Editing an antibody against a putative quinol monooxygenase

The starting design is an antibody Fv that sits across a helical stretch of a putative quinol monooxygenase from Mangrovibacterium and reaches onto the loop and strand that follow. Every structure and outcome here comes from a prediction, and no binding was measured.

Target: MINVIATFAVLKEQTDCFLELAEELVNETVKEAGCIEYELIRDQDSRSVFIMVEKWESKEHLDSHSNSDHFRRIIPQISKLVEQEITVRVCNKVF

Starting design: VH: QVQLVESGGGVVQPGRSLRLSCAASGFTLSKYLMHWVRQTTGKGLEWVAIIINNDIFTYYADSVKGRLTISRDNSKNTLYLQMNSLRVEDTALYYCAREFLDDDPSGLAFDIWGQGTMVTVSS VL: DIQMTQSPSTLSASVGDRVTITCRASQSINNGLAWYQQKPGKAPNLLIYKASTLQSGVPSRFSGSGSGTEFTLTISSLQPDDFATYYCQQETVNLTFGQGTRVEIK

Folding the sequences together gives this model.
Amino acid sequence: MINVIATFAVLKEQTDCFLELAEELVNETVKEAGCIEYELIRDQDSRSVFIMVEKWESKEHLDSHSNSDHFRRIIPQISKLVEQEITVRVCNKVF
Amino acid sequence: QVQLVESGGGVVQPGRSLRLSCAASGFTLSKYLMHWVRQTTGKGLEWVAIIINNDIFTYYADSVKGRLTISRDNSKNTLYLQMNSLRVEDTALYYCAREFLDDDPSGLAFDIWGQGTMVTVSS
Amino acid sequence: DIQMTQSPSTLSASVGDRVTITCRASQSINNGLAWYQQKPGKAPNLLIYKASTLQSGVPSRFSGSGSGTEFTLTISSLQPDDFATYYCQQETVNLTFGQGTRVEIK
């Protein structure tokens, strides 16, 4: 099981546009084989910072996700709305 | 002045490697989606690769997948194309191109191109 | 992949002519189409994006129209500077270009 944390530091003026794209991404991603969790959360204090919390059955399922039609269509658009490169951490559960 | 300048092309034998460079000036390369596009007289313009994040969100045309690698060095404001296992059909003029930024993020058109660097693969 | 087909492949025209170039997509791309001009020895130059939006600095004699699968580039009154090759490009995943239309002087 693979845990992923992706962090988006969204441009302040672009949060509504980001949320529209992110909602579409979540709606399509939860339909994918091997997607256990795919939820967007928002920093309570830094309101333009968002985090995608993901769980995948395997690395192969995660790789399929990053090559899916919806991911490849949506992620370039999201990347234009952030002030820094998107950070992605691929993690293993410790406890 | 916004400018892209490619370098590193040359004549090589099949199976060899080349690394192309694209130096950006007048803008911050990491704020834009960057691409490689190549051109031949036979196939015209062919998209090659896009970089969104280094090593994580990079995508390739099927014809080059597994052989070519797009990357960038933000400290040098420079885009790269590592070309391995080169084939005769990779012979082309290689452009780097900057994706247009618009209020609507959906477009993938290229507003700035370099002059191109020629890669010739022949035995 | 979405195939882009341009017509004609070559067009001979005189200064002052109205020129129309068409581009057809193998499946709907909505308005996601760009047009480029390329002169010999130069890189392509963006003319139009999103099917009909004129890039800054492009003369108003250039216009684009269409949506879905059928698109046109029109030059209302051809100028000497307009003799070039024109390419359409679909703006979706795995970007593809038309094969080009060369506009030659008659």

Residues are numbered sequentially along each chain. The heavy chain makes most of the contacts, many of them with target Lys80: heavy Glu99 forms a salt bridge to it, while heavy Leu33, Leu101 and Pro105 pack around it. Heavy Phe57 covers a hydrophobic patch made of target Phe71, Ile75 and Val88. Nearby, heavy Tyr59 joins light Val93 and Asn94 around target Arg72. Each variant is built on the best design so far, called the reference, and compared with it.

The heavy p.Tyr59Ser variant is predicted to bind far worse than the starting reference. Tyrosine hydrogen-bonds to the backbone of target Ser66 and lies against target Arg72. Serine keeps the hydrogen bond but loses the packing, which suggests that the ring's broad contact with arginine matters. Packing also shifts elsewhere, with heavy Leu101 coming away from target Lys80.

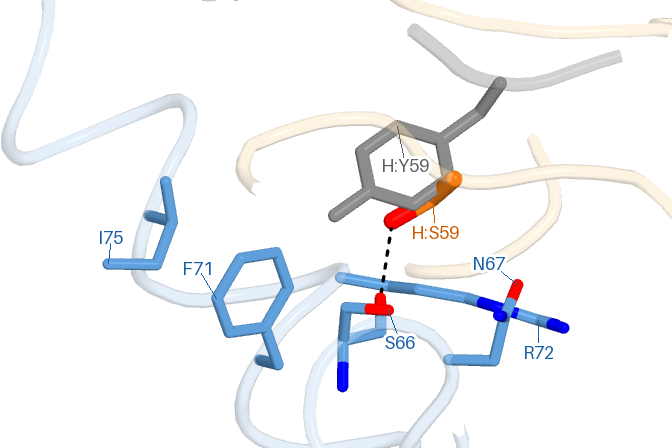
Heavy p.Tyr59Ser beside target Ser66 and Arg72, with the old side chain in gray, the new one in orange and target residues in blue. The close-ups each come from a single predicted structure, whose polar contacts are dashed; the description keeps to bonds found in a majority of the models.

As far as predicted binding goes, combining heavy p.Leu33Phe, p.Tyr59Asp and p.Phe100Leu is highly detrimental. The variant cannot be placed reliably on the target, so its contacts are unknown. Losing the tyrosine ring is a plausible cause, and phenylalanine may crowd the spot where heavy Leu33 meets target Pro76 and Lys80.

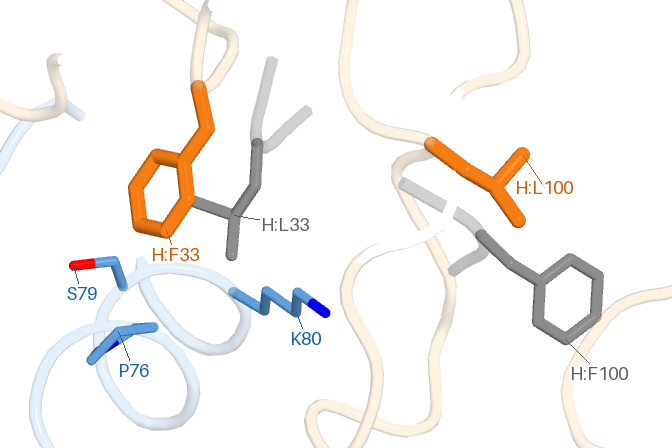
Heavy p.Leu33Phe and p.Phe100Leu with target Pro76, Ser79 and Lys80.

Judged against the reference, heavy p.Leu33Ile, p.Asn54Gly and p.Tyr59Arg confer greatly diminished binding in the model. Again, no trustworthy arrangement emerges. The new arginine could repel target Arg72, but a reshaped side chain at heavy position 33 or a more flexible loop at the glycine could also contribute.

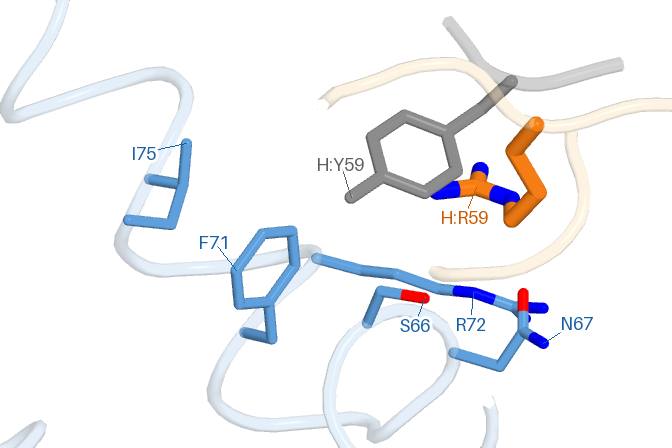
Heavy p.Tyr59Arg with target Ser66, Phe71 and Arg72.

With heavy p.Phe100Leu alone, the binder is expected to bind more tightly. Both side chains only graze target Lys80, so the contacts do not explain the gain. The same edit was part of an earlier losing combination, showing how companions can mask a useful change. This variant becomes the reference.

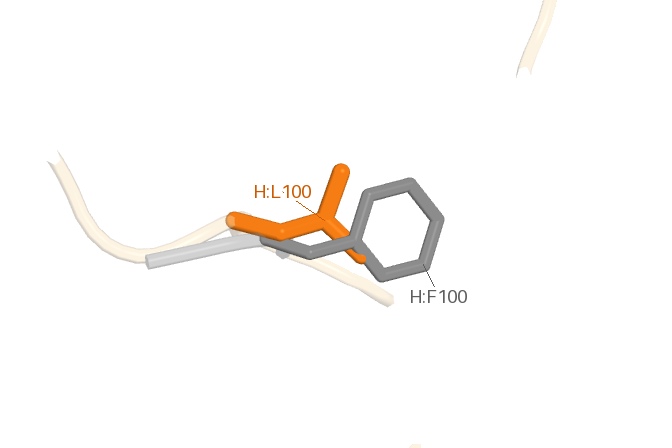
Heavy p.Phe100Leu, with no target residue near enough to draw.

When heavy p.Leu29Phe, p.Lys31Arg and p.Glu99Asp are added, the modelled interaction benefits. Lysine had no stable contact, whereas arginine, with its broad hydrogen-donating tip, bonds to the backbone of target Val82. The shorter aspartate retains the salt bridge to target Lys80 without glutamate's packing, and heavy position 29 stays off the target.

Nearby, heavy Asn54 takes over from heavy Asn53 in bonding to the backbone of target Ile86, heavy Leu33 and Ile52 meet target Ser79, and heavy Arg72 loses its salt bridge to target Glu85. No single edit can be credited, and all three enter the reference.

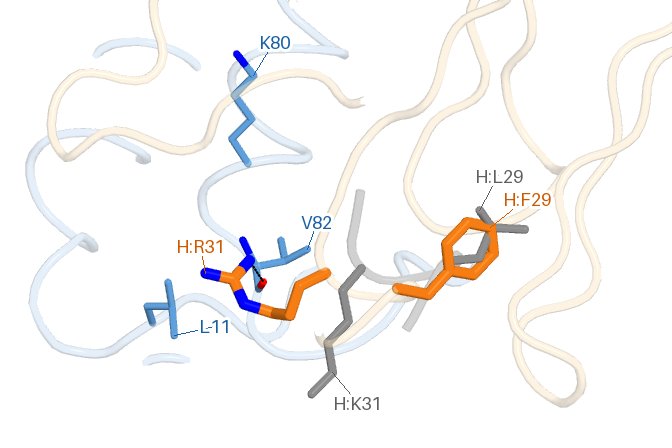
Heavy p.Lys31Arg and p.Leu29Phe with target Leu11, Lys80 and Val82.

For heavy p.Tyr59His, p.Leu100Trp and p.Gly107Gln, the computed call is far worse. Histidine still packs against target Arg72 and adds a hydrogen bond to it, but gives up tyrosine's contacts with target Ser66 and Ile75. The backbone hydrogen bond to target Lys80 survives at heavy position 107 but is lost at 100. Bonds to target Val82 and Gln14 also disappear, suggesting a disturbance that spreads beyond the edited sites.

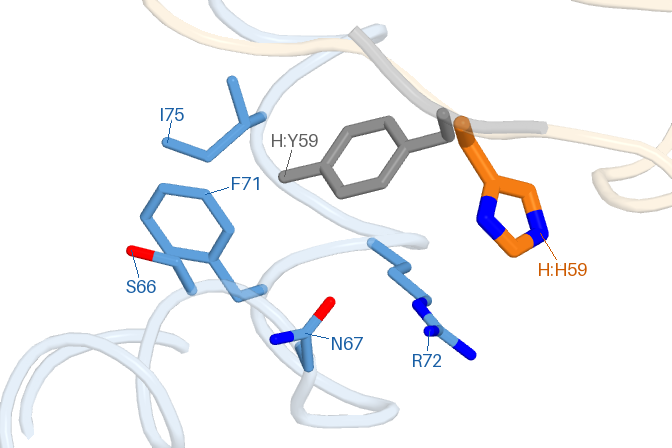
Heavy p.Tyr59His with target Ser66, Arg72 and Ile75.

The variant carrying heavy p.Arg31Asp, p.Ile56Ser and p.Leu108Val is predicted to bind far worse than the reference. With no dependable structure, only the old contacts offer clues. Aspartate cannot donate arginine's hydrogen bond to target Val82, and the smaller serine and valine may weaken packing against target Ile86 and Pro76, respectively.

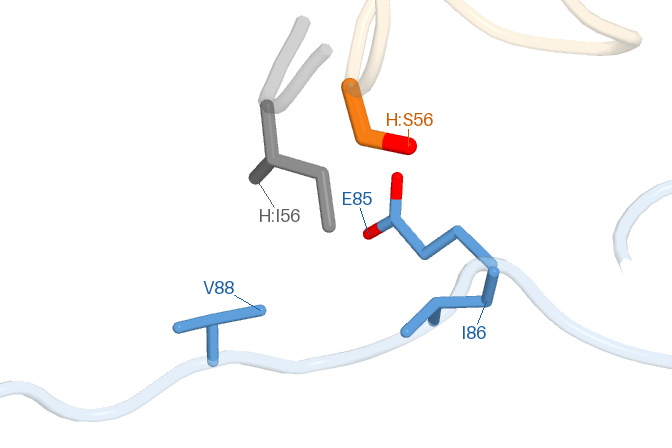
Heavy p.Ile56Ser with target Glu85, Ile86 and Val88.

For binding to the target, heavy p.Ile56Val is predicted to be detrimental. Isoleucine rests on target Ile86, while valine, one carbon smaller, rests on target Val88 instead. Heavy Tyr59 also loses its contacts with target Ser66 and Ile75, so that extra carbon may help seat the whole loop.

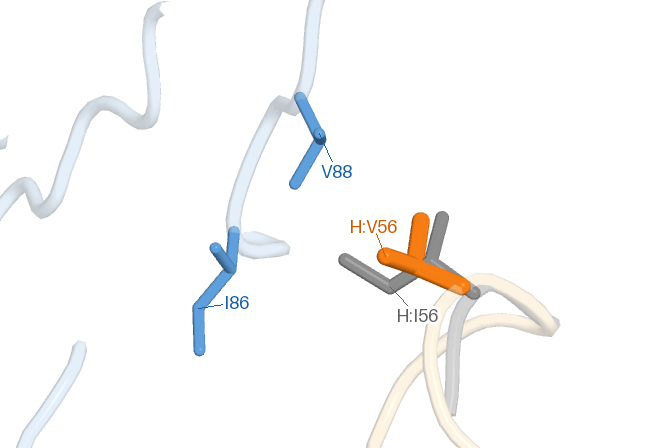
Heavy p.Ile56Val with target Ile86 and Val88.

Judged against the reference, heavy p.Phe57Tyr with light p.Thr53Asn, p.Thr92Glu and p.Val93Leu confers improved predicted binding. Tyrosine keeps the ring on target Phe71, Ile75 and Val88 and extends to target Ser66, a polar neighbor that may suit its hydroxyl. Light Leu93 packs against target Arg72 as valine did. Light Glu92 only brushes target Arg73, though their charges are complementary, and light Asn53 makes no lasting contact. The four edits join the reference together, their individual contributions unresolved.

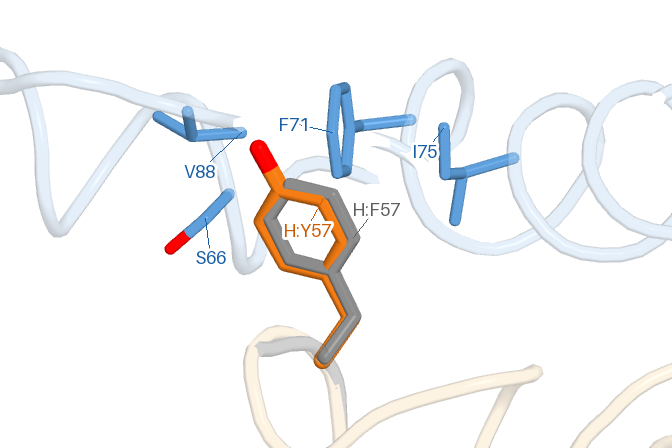
Heavy p.Phe57Tyr with target Ser66, Phe71, Ile75 and Val88.

With heavy p.Asn54Gly, p.Tyr57Phe and p.Leu100Phe plus light p.Leu93Ile, the binder is expected to bind less tightly. Glycine forfeits asparagine's packing against target Glu85 and its hydrogen bond to target Ile86. Heavy Phe57 trades target Ser66 for Ile86, and light Ile93 scarcely reaches target Arg72, which now has the like-charged heavy Lys65 nearby. Heavy Phe100 keeps the backbone bond to target Lys80 but reverses an earlier favorable edit. Several small losses may be adding up.

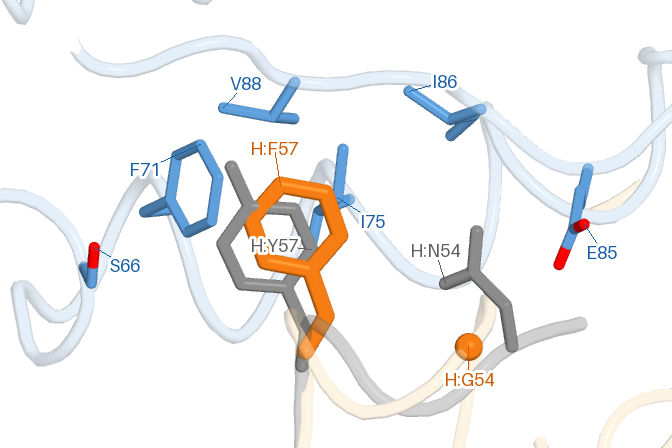
Heavy p.Tyr57Phe and p.Asn54Gly with target Ser66, Phe71, Glu85 and Ile86.

The modelled interaction between the target and the heavy p.Ser106Tyr variant is essentially unaffected. Tyrosine packs against target Gln77, which serine only skimmed, but added contact does not necessarily make a better design. The reference keeps serine.

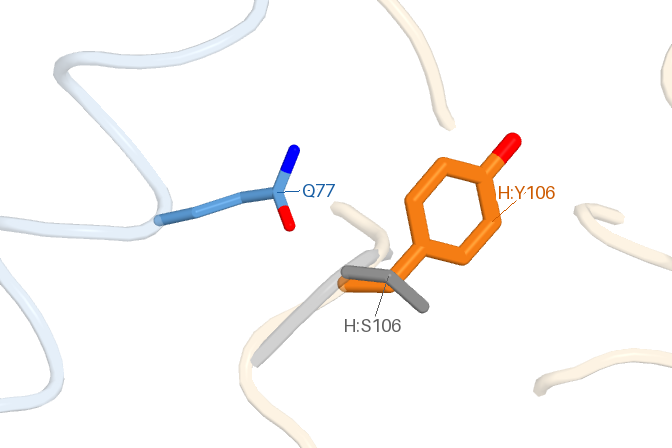
Heavy p.Ser106Tyr with target Gln77.

For heavy p.Tyr57Asp, p.Leu100Ser, p.Asp103Glu and p.Leu108Phe, the predicted call is far worse. Of tyrosine's partners, aspartate keeps only target Phe71, and a small charged group probably suits this hydrophobic patch poorly. Heavy Glu103 loses the backbone bond to target Gln14, and bonds to target Val82 and Ser66 go too. Heavy Ser100 retains its backbone bond to target Lys80 and heavy Phe108 gains packing against target Pro76 and Lys80, evidently without making up the difference.

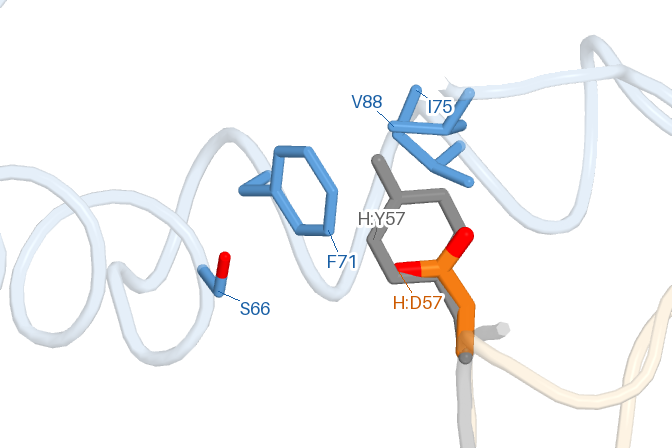
Heavy p.Tyr57Asp with target Ser66, Phe71, Ile75 and Val88.

Set against the reference, the heavy p.Pro105Leu variant has worse computed binding. Proline nestles among target Cys17, Gln77, Lys80 and Leu81, whereas leucine holds only target Lys80 and Leu81. The compact ring probably fits this site better, and its restraint on the backbone may help shape the loop.

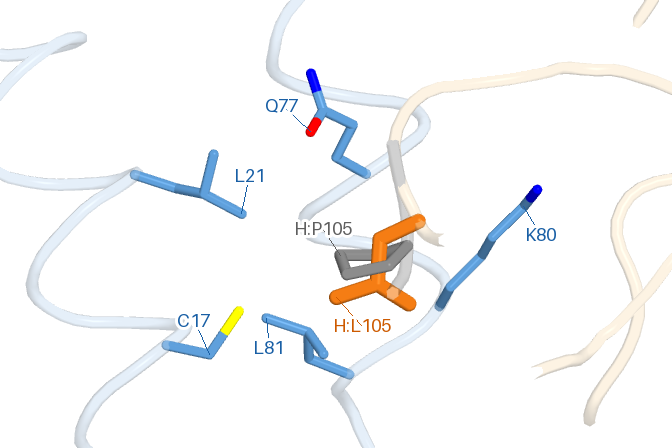
Heavy p.Pro105Leu with target Cys17, Gln77, Lys80 and Leu81.

As far as modelled binding goes, heavy p.Arg31Tyr and p.Leu101Ala with light p.Glu92Arg are strongly detrimental. Tyrosine loses the hydrogen bond to target Val82, and alanine no longer reaches target Lys80. Light Arg92 does pack against target Arg73, but puts positive charge beside positive charge. Contacts with target Ser66 and Gln14 also lapse, and any of these changes could contribute.

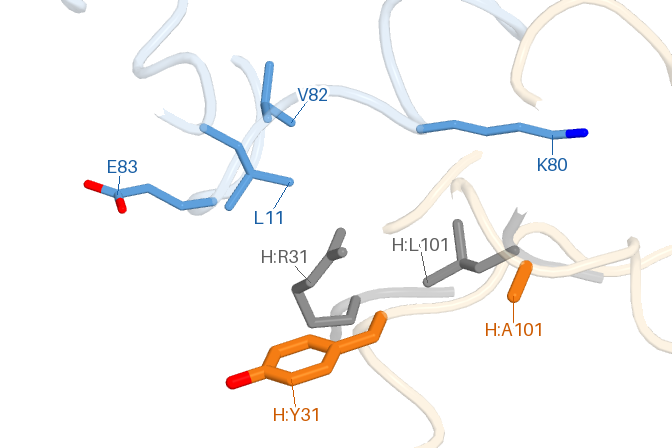
Heavy p.Arg31Tyr and p.Leu101Ala with target Leu11, Lys80, Val82 and Glu83.

Compared with the reference, heavy p.Tyr59Asn with light p.Leu93Ser and p.Asn94Leu confers sharply diminished predicted binding. Heavy Asn59 still touches target Arg72 but loses target Ser66 and Ile75. Both light residues let go of target Arg72, presumably because serine is too short and leucine's side chain cannot hydrogen-bond. Heavy Tyr57 picks up contacts with that arginine while leaving target Ser66, which does not rescue the variant.

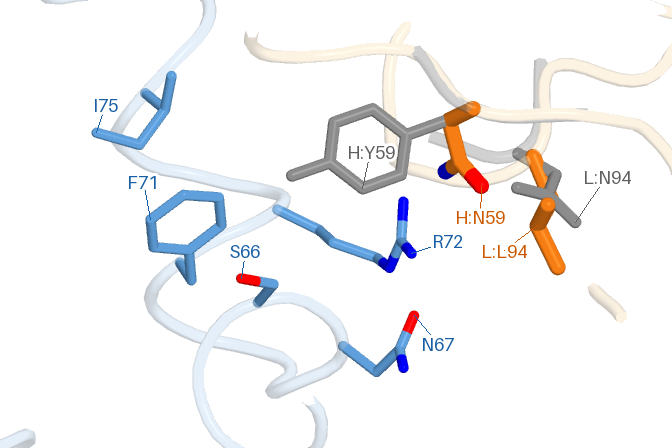
Heavy p.Tyr59Asn and light p.Asn94Leu with target Ser66, Arg72 and Ile75.

The best design overall carries heavy p.Leu29Phe, p.Lys31Arg, p.Phe57Tyr, p.Glu99Asp and p.Phe100Leu, together with light p.Thr53Asn, p.Thr92Glu and p.Val93Leu. It is predicted to bind far better than the start, and its interface is modelled with confidence.

Final design: VH: QVQLVESGGGVVQPGRSLRLSCAASGFTFSRYLMHWVRQTTGKGLEWVAIIINNDIYTYYADSVKGRLTISRDNSKNTLYLQMNSLRVEDTALYYCARDLLDDDPSGLAFDIWGQGTMVTVSS VL: DIQMTQSPSTLSASVGDRVTITCRASQSINNGLAWYQQKPGKAPNLLIYKASNLQSGVPSRFSGSGSGTEFTLTISSLQPDDFATYYCQQEELNLTFGQGTRVEIK

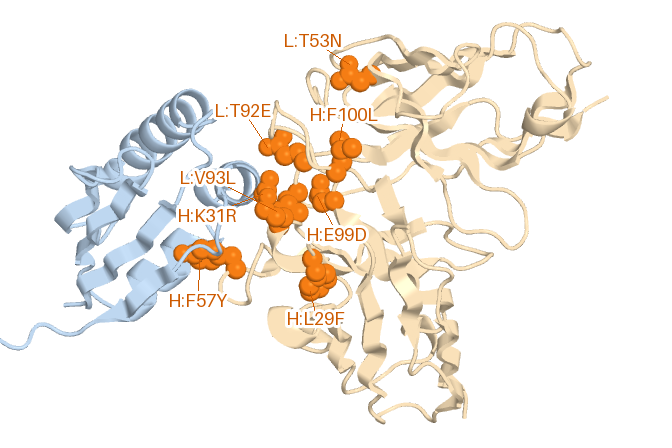
The whole final complex, with the target in pale blue, the binder in pale orange and side chains that differ from the start as orange spheres.

The predictions favor a binder that surrounds target Lys80, using an acid at heavy position 99, leucines at heavy 33 and 101, and backbone hydrogen bonds from the third heavy-chain loop. Within that loop, single edits support leucine over phenylalanine at 100 and proline over leucine at 105. Across target Phe71, Arg72, Ile75, Ile86 and Val88, the predictions favor aromatic rings at heavy 57 and 59, with isoleucine at heavy 56. Support for the surrounding contacts comes only from combined edits: heavy Arg31 and Asn54 bonding to the target backbone, and light Leu93 and Asn94 holding target Arg72.

The clearest thing to avoid is replacing heavy Tyr59, since every variant that does so is predicted to bind far worse. More tentatively, the predictions discourage small polar or charged residues on the hydrophobic patch, and positive charge next to target Arg72 and Arg73.